An exposed β-strand poses a double chemical problem: its backbone offers hydrogen bonds that demand precise alignment, while the nonpolar side chains beside it need a partner of matching shape. The site studied here, on a fibronectin type III-like domain-containing protein from Veronia nyctiphanis, was of this kind. All structures and binding outcomes below were computed, and none was measured.

Target sequence: MDGDEIVQMYVSYPQTVFRAPKDLKGFRRVSIKAGEKVTVSLILNATDLRYYDDKAKQWADEAGEYQIHVGASSRTDDLLIHPLTVQS

Starting minibinder, 93 residues: GNGGFAGSELAKEQVDQYKEVYKENEESEIPEEEVLELAQKVLEAKTAEEYEKARNELVEKFAEDPNRFVATVILSPGQILSFEVESKLRFNQ

Structure prediction before any mutation:
Amino acid sequence: MDGDEIVQMYVSYPQTVFRAPKDLKGFRRVSIKAGEKVTVSLILNATDLRYYDDKAKQWADEAGEYQIHVGASSRTDDLLIHPLTVQS
Amino acid sequence: GNGGFAGSELAKEQVDQYKEVYKENEESEIPEEEVLELAQKVLEAKTAEEYEKARNELVEKFAEDPNRFVATVILSPGQILSFEVESKLRFNQ
């Protein structure tokens, strides 16, 4: 129990289409012993980034500049940010 | 026996995540047997060094898949030490 951390990953969308500005896309509890460090991976499939196009009645891709945000614990305001450019 | 690998439960959880994500990606170009072989190396790691090496191989393979990205996070209690994103993600291939 001691040293448990909750890793959270959010994705901010390019906003070239109307949708929520960001979503929680990953969540992972990790046990870490005091004085140690661990490496974990959070994986996202591209299909999780699609939006529903109401006019076309189908799921669609949004190309552009995304931002990936990662934080530890649910109360941190101190998210690390990494850009992700998705080309069309 | 080595006792220096604190991440054995982590290895199981990471492998489960990789397998689930793999099965959900219908457009993956990675052969399933290759994913299973790399995942087994992670599970068989007996030291932190072996775990990190095996995990890196799996991450590099997944990052080559055009339909996903992998966020790699290094953390200690109460803080994130580093964060990198690996991806060859493209739309309209």

In the starting model, the binder's first strand paired with the target backbone from V38 to L44. Its second strand covered target I68, V70, L80 and H82, while its first and third helices reached target T39, S41 and I43. Every replacement was made in the binder.

## Variant 1: Q14A and R55Q

Q14A with R55Q was predicted to improve binding, and the pair became the current lead. In the first helix, alanine gave up contacts with target V40 and S41. In the third, glutamine traded arginine's hydrogen bond to target S41 for one to the T39 backbone. The binder also shifted, and its T72 bonded to target S41, so the gain may have reflected the new seating as a whole.

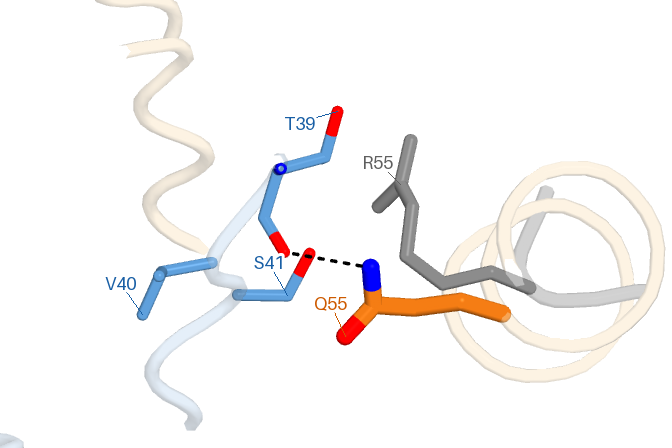
R55Q beside target T39, V40 and S41, with the old side chain gray, the new one orange and target residues blue. Dashes in these pictures mark polar contacts in a single prediction; some don't hold up in repeat predictions, and the text doesn't count them.

## Variant 2: E9A and Y18F

The variant with E9A and Y18F scored far below the current lead and was dropped. In the first helix, E9 had made no lasting target contact, while Y18 had rested on target I43. Phenylalanine keeps the aromatic ring, so these contacts did not explain why the variant could not be placed reliably.

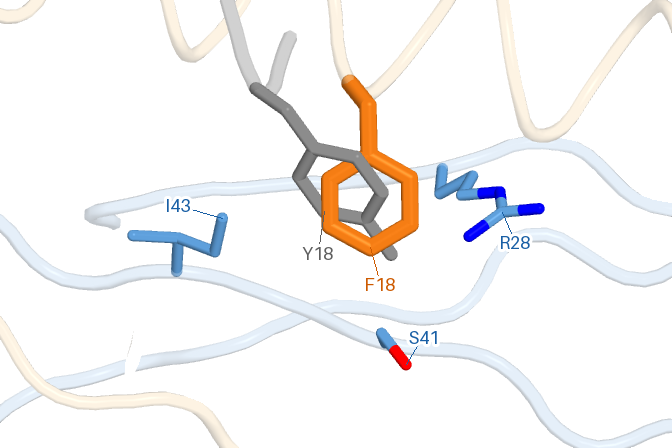
Y18F with target R28, S41 and I43.

## Variant 3: A14Q and F69I

Combining A14Q with F69I left predicted binding about unchanged, and neither was kept. Glutamine recovered its contacts with target V40 and S41. On the first strand, isoleucine preserved the backbone pairing and the packing against target L44 and L84, exchanging I68 for L49. An aromatic ring seemed dispensable there.

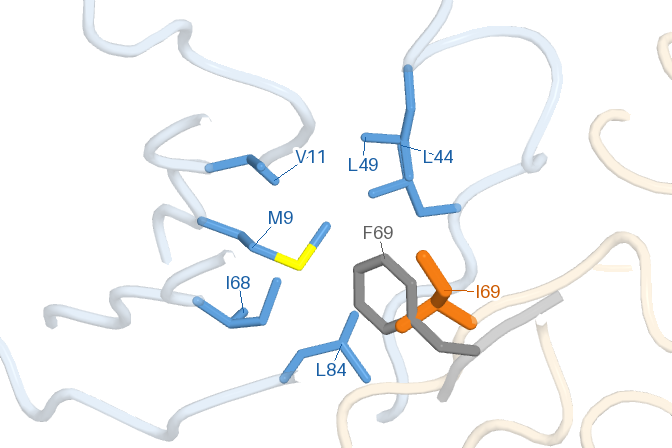
F69I among target L44, L49, I68 and L84.

## Variant 4: F62V and F69Y

F62V and F69Y together were expected to hurt binding badly and were discarded. Binder F62, in the third helix, had covered target I43, and binder F69 had sat among target L44, I68 and L84. No dependable complex emerged. Shrinking the first side chain or pushing a hydroxyl into the second's oily surroundings could each have been responsible.

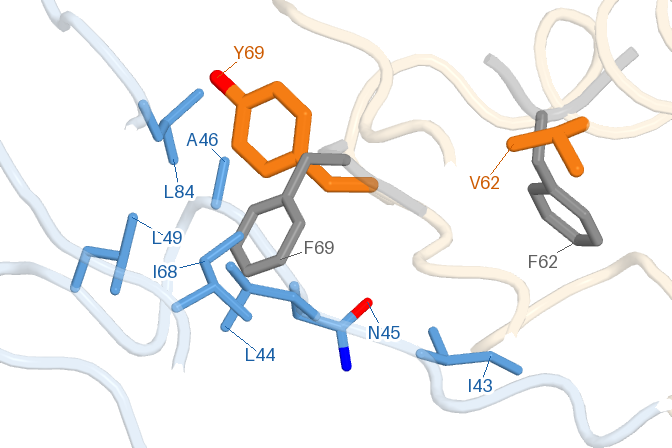
F69Y and F62V near target I43, L44, I68 and L84.

## Variant 5: Y51Q and S76H

With Y51Q and S76H, the design was predicted to bind far worse, so the current lead stood. Binder Y51, in the third helix, had only grazed target T39, and S76 on the first strand had brushed target E5, I32 and E36. Such light contacts offered little explanation for the loss of a well-defined binding position.

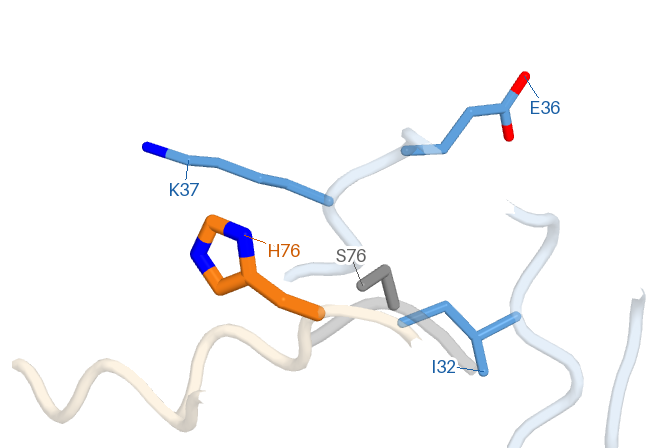
S76H beside target I32, E36 and K37.

## Variant 6: F83L and L89Q

Pairing F83L with L89Q was predicted to impair binding severely, and the pair was rejected. On the second strand, F83 had covered target I68, V70 and L80 through H82, while the binder's loop residue L89 had touched target A46 and V86. The variant's placement was uncertain. Lost nonpolar packing was a plausible cause, but this pair alone could not locate it.

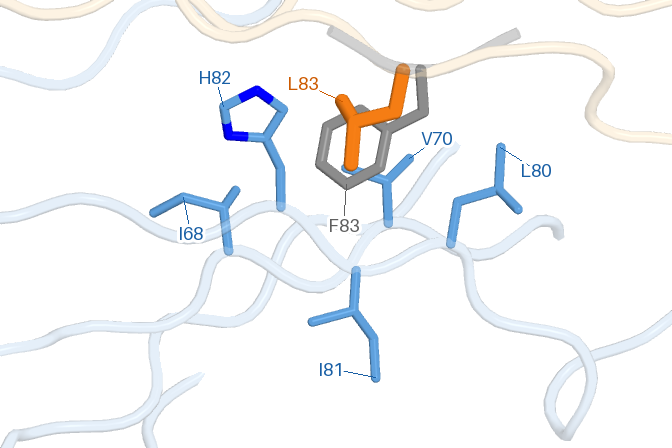
F83L against target I68, V70, L80, I81 and H82.

## Variant 7: R68S and F91K

R68S plus F91K gave what was expected to be a much weaker binder, which was set aside. On the first strand, R68 had lain against target I43 and hydrogen-bonded to N45. In the terminal loop, F91 had packed against target A46, L49, D61, E62 and V86. Serine has little reach and lysine is costly to bury, either of which might explain why no reliable arrangement was found.

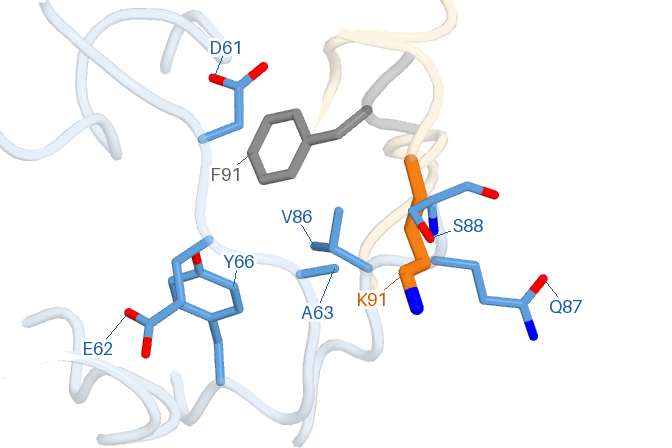
F91K laid onto the earlier design's pose, near target D61, E62, V86 and Q87.

## Variant 8: L75N and F91W

L75N with F91W scored far below the current lead and went no further. On the first strand, L75 had nestled against target E5, V7 and I32, a largely nonpolar spot that probably suited an amide poorly. Tryptophan may also have been too bulky for the space beside target V86. The modelled complex was too uncertain to distinguish these explanations.

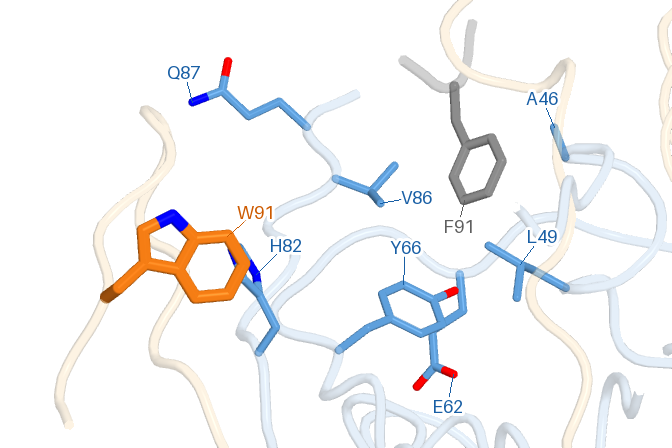
F91W overlaid on the earlier design's pose, with target A46, L49, E62 and V86.

## Variant 9: R68Y, V73Y and L75I

The first-strand replacements R68Y, V73Y and L75I were together expected to help, and all entered the current lead. Y68 stayed against target I43 and N45 without arginine's hydrogen bond. Y73 reached target V7 and L42 as well as V70, and I75 exchanged target E5 for V30 and V40. Broader nonpolar coverage may have outweighed packing lost at binder F69 and V70, though no replacement was isolated.

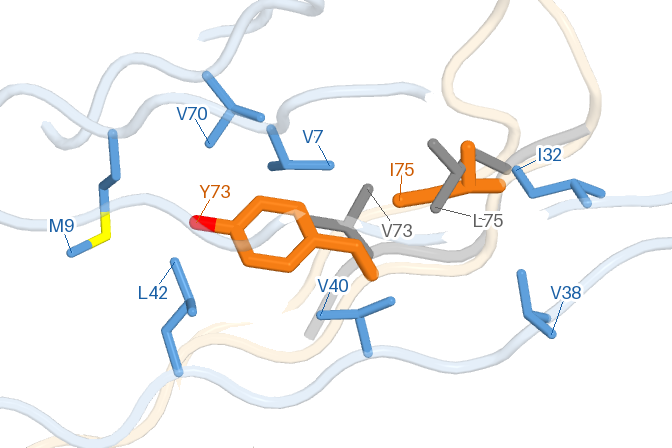
L75I and V73Y among target V7, I32, V40, L42 and V70.

## Variant 10: Y18Q

Y18Q alone was predicted to bind far worse and was not adopted. Tyrosine had hydrogen-bonded to target R28 and the S41 backbone while lying against S41 and I43; glutamine kept only the I43 contact. The cost may have come from setting a flexible polar group against that nonpolar side chain, and could not simply be assigned to the missing bonds.

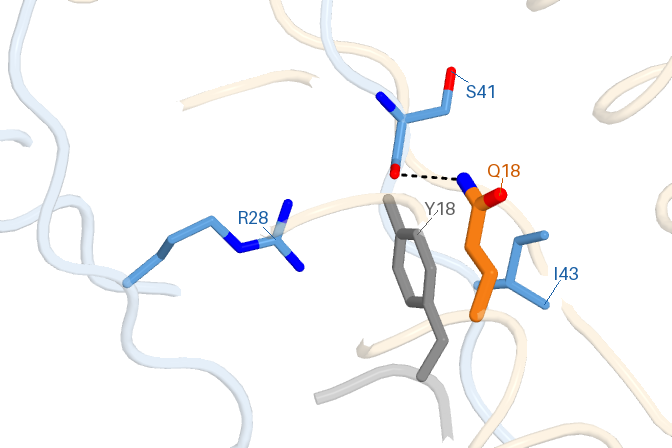
Y18Q beside target R28, S41 and I43.

## Variant 11: E24D and E52K

E24D with E52K scored about level with the current lead, which was retained. Before and after, these helical positions only skimmed target N45 and T39, respectively. Even a charge reversal appeared to matter little at this fringe of the interface.

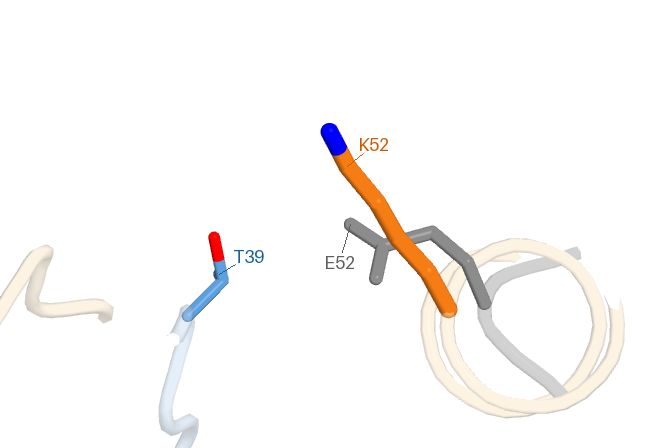
E52K near target T39.

## Variant 12: F69V

The single replacement F69V was predicted to improve binding and was carried forward. Valine maintained the backbone bond and packing with target L44, and touched target L84 in place of L49. Its compact, β-branched side chain favors strand geometry and may have fitted more easily here.

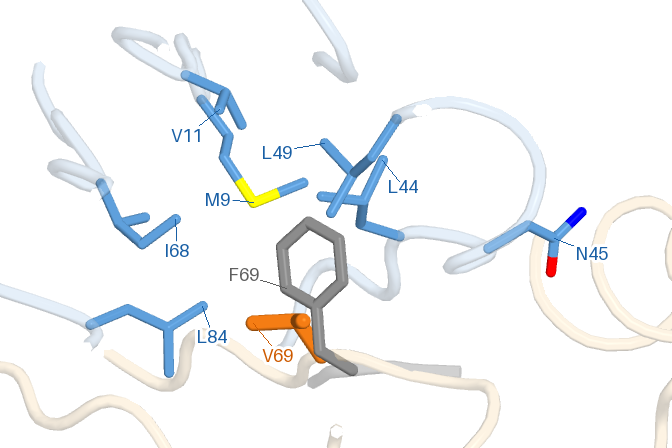
F69V among target L44, L49, I68 and L84.

## Variant 13: P66F and F91N

P66F and F91N, both in loops, were expected to hurt greatly and were left behind. F66 gained only a glancing contact with target A46. N91 still bonded to the target's Q87 backbone but lost the ring's packing against D61, E62 and V86, a likely source of the penalty. Binder Q17 and Y18 also lost bonds to the target backbone.

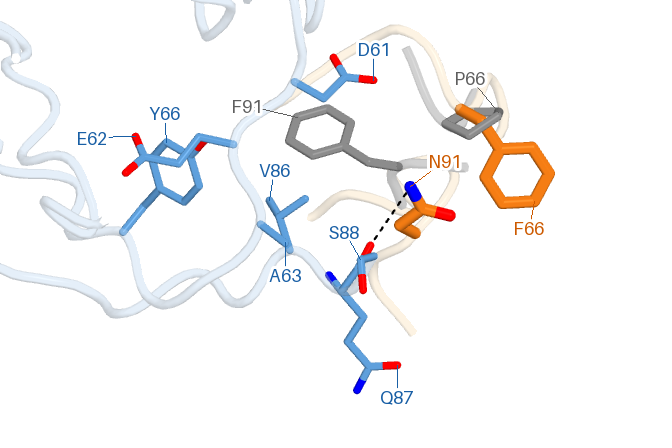
F91N and P66F, with target D61, E62, V86 and Q87.

## Variant 14: Y18I and I75L

Y18I together with I75L was predicted to bind about as well as the current lead and did not displace it. L75 reproduced isoleucine's contacts with target V7, I32 and V38. I18 kept only target I43, as glutamine had, yet without a large penalty. This suggested that a suitable nonpolar side chain could stand in for tyrosine and its hydrogen bonds.

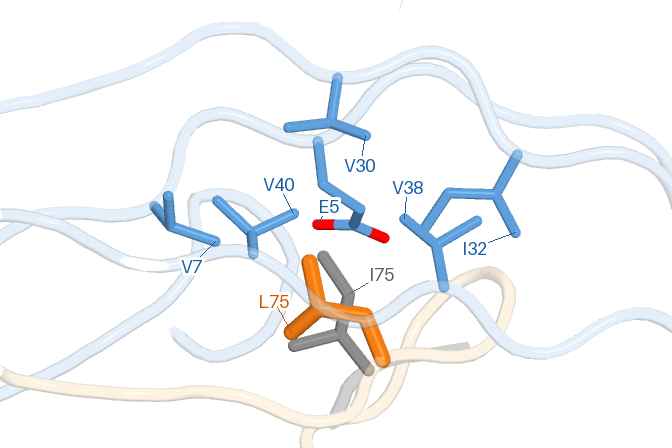
I75L beside target V7, I32, V38 and V40.

## Variant 15: N2P and F83L

N2P with F83L scored above the current lead and took its place. Binder position 2 had no persistent target contact in either form. L83 retained target V70, L80 and H82 and added I81, while binder E52 and Q55 lost bonds to target T39. Leucine may have fitted better, although an indirect effect of proline remained possible. The result cast suspicion on L89Q in variant 6.

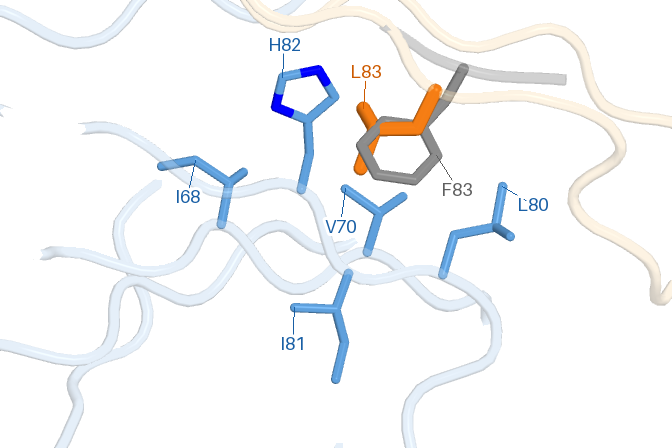
F83L with target V70, L80, I81 and H82.

## Variant 16: E52D and R90S

E52D and R90S made little difference to predicted binding and were not retained. The shorter D52 lost a faint contact with target T39, and loop position 90 remained only loosely in touch with target V86 and Q87. Neither side chain seemed to bear much of the interface.

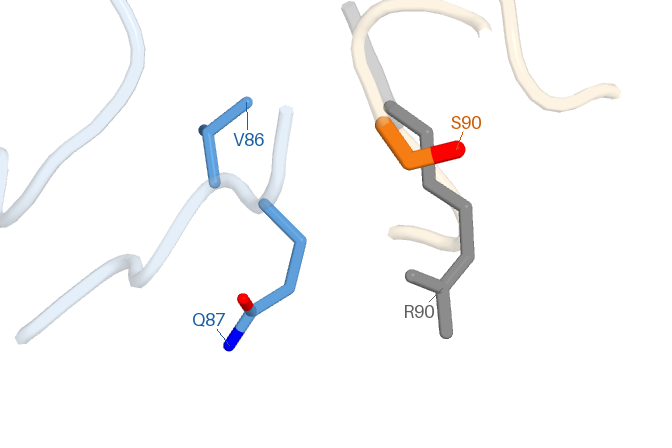
R90S near target V86 and Q87.

## Variant 17: E52R and Y73N

The design carrying E52R and Y73N was expected to be a stronger binder and became the current lead. R52 scarcely reached target T39. N73 surrendered packing against target V7 and L42, but kept V70 and added a side-chain hydrogen bond to the V40 backbone, possibly reinforcing the strand pairing. Binder E27 also gained a salt bridge to target R50, and binder Y18 settled against target R28 and S41, so the benefit may have been distributed.

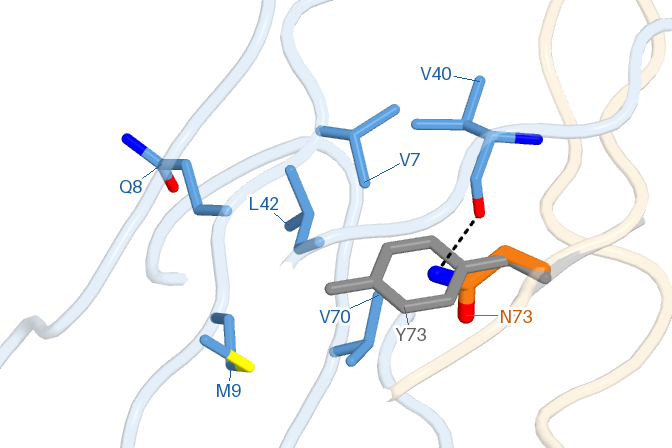
Y73N among target V7, V40, L42 and V70.

## Variant 18: Q55R and V70A

Q55R with V70A was predicted to impair binding sharply and was rejected. Binder Q55 had bonded to the target's T39 backbone, while binder V70 had lightly touched target S41 through I43. No trustworthy complex was obtained. Arginine had been accommodated in the starting design, so the contacts left the cause unresolved.

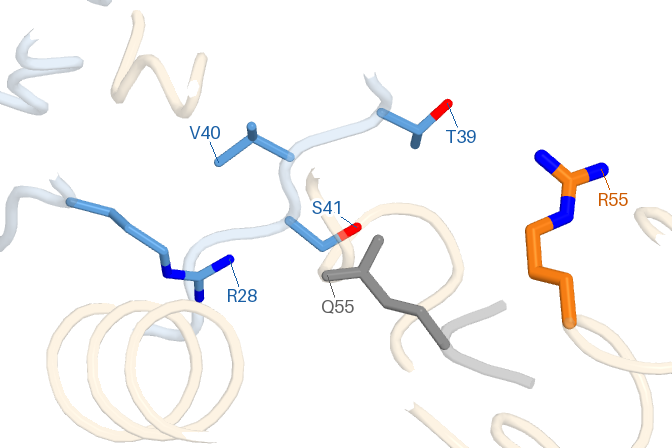
Q55R laid onto the earlier design's pose, beside target R28, T39, V40 and S41.

## The resulting design

Variant 17 was the best overall and scored far above the start, with a confidently predicted interface. It carried N2P, Q14A, E52R, R55Q, R68Y, F69V, V73N, L75I and F83L.

Final sequence: GPGGFAGSELAKEAVDQYKEVYKENEESEIPEEEVLELAQKVLEAKTAEEYRKAQNELVEKFAEDPNYVVATNIISPGQILSLEVESKLRFNQ

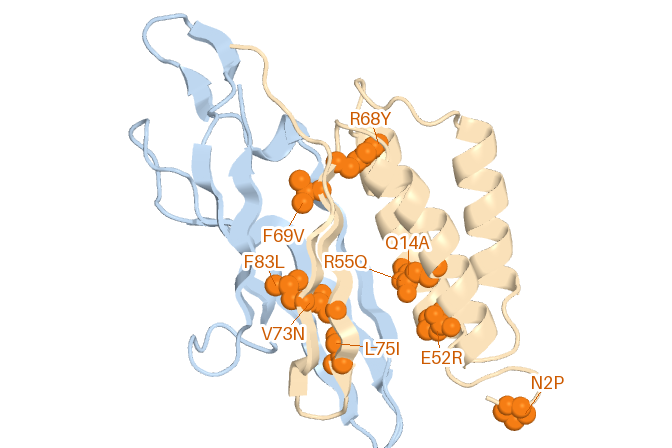
The whole final complex, with the target pale blue, the binder pale orange and side chains that differ from the start as orange spheres.

## What this target wanted

The predictions favored a strand whose positions 69, 71, 73 and 75 paired with the backbone of target L44, L42, V40 and V38. Valine was preferred to phenylalanine at binder position 69, and either isoleucine or leucine suited position 75, beside target V7 and I32. At binder position 73, a packing tyrosine and then a hydrogen-bonding asparagine each appeared in a favored combination.

Around that strand, the predictions favored nonpolar cover: binder L83 over target V70 and L80, binder L89 and F91 around target V86, and binder Y18 and F62 over target I43, with isoleucine apparently tolerated at 18. Binder positions 24, 52 and 90 made little contact and accepted varied polar side chains.

The clearest thing to avoid was glutamine at binder position 18. Polar replacements at 69, 75, 89 and 91, a larger ring at 91 and a smaller side chain at 62 also accompanied large predicted losses, as did E9A with Y18F, Y51Q with S76H, and Q55R with V70A. Because those replacements all came in pairs, each remained a suspect whose individual effect was unknown.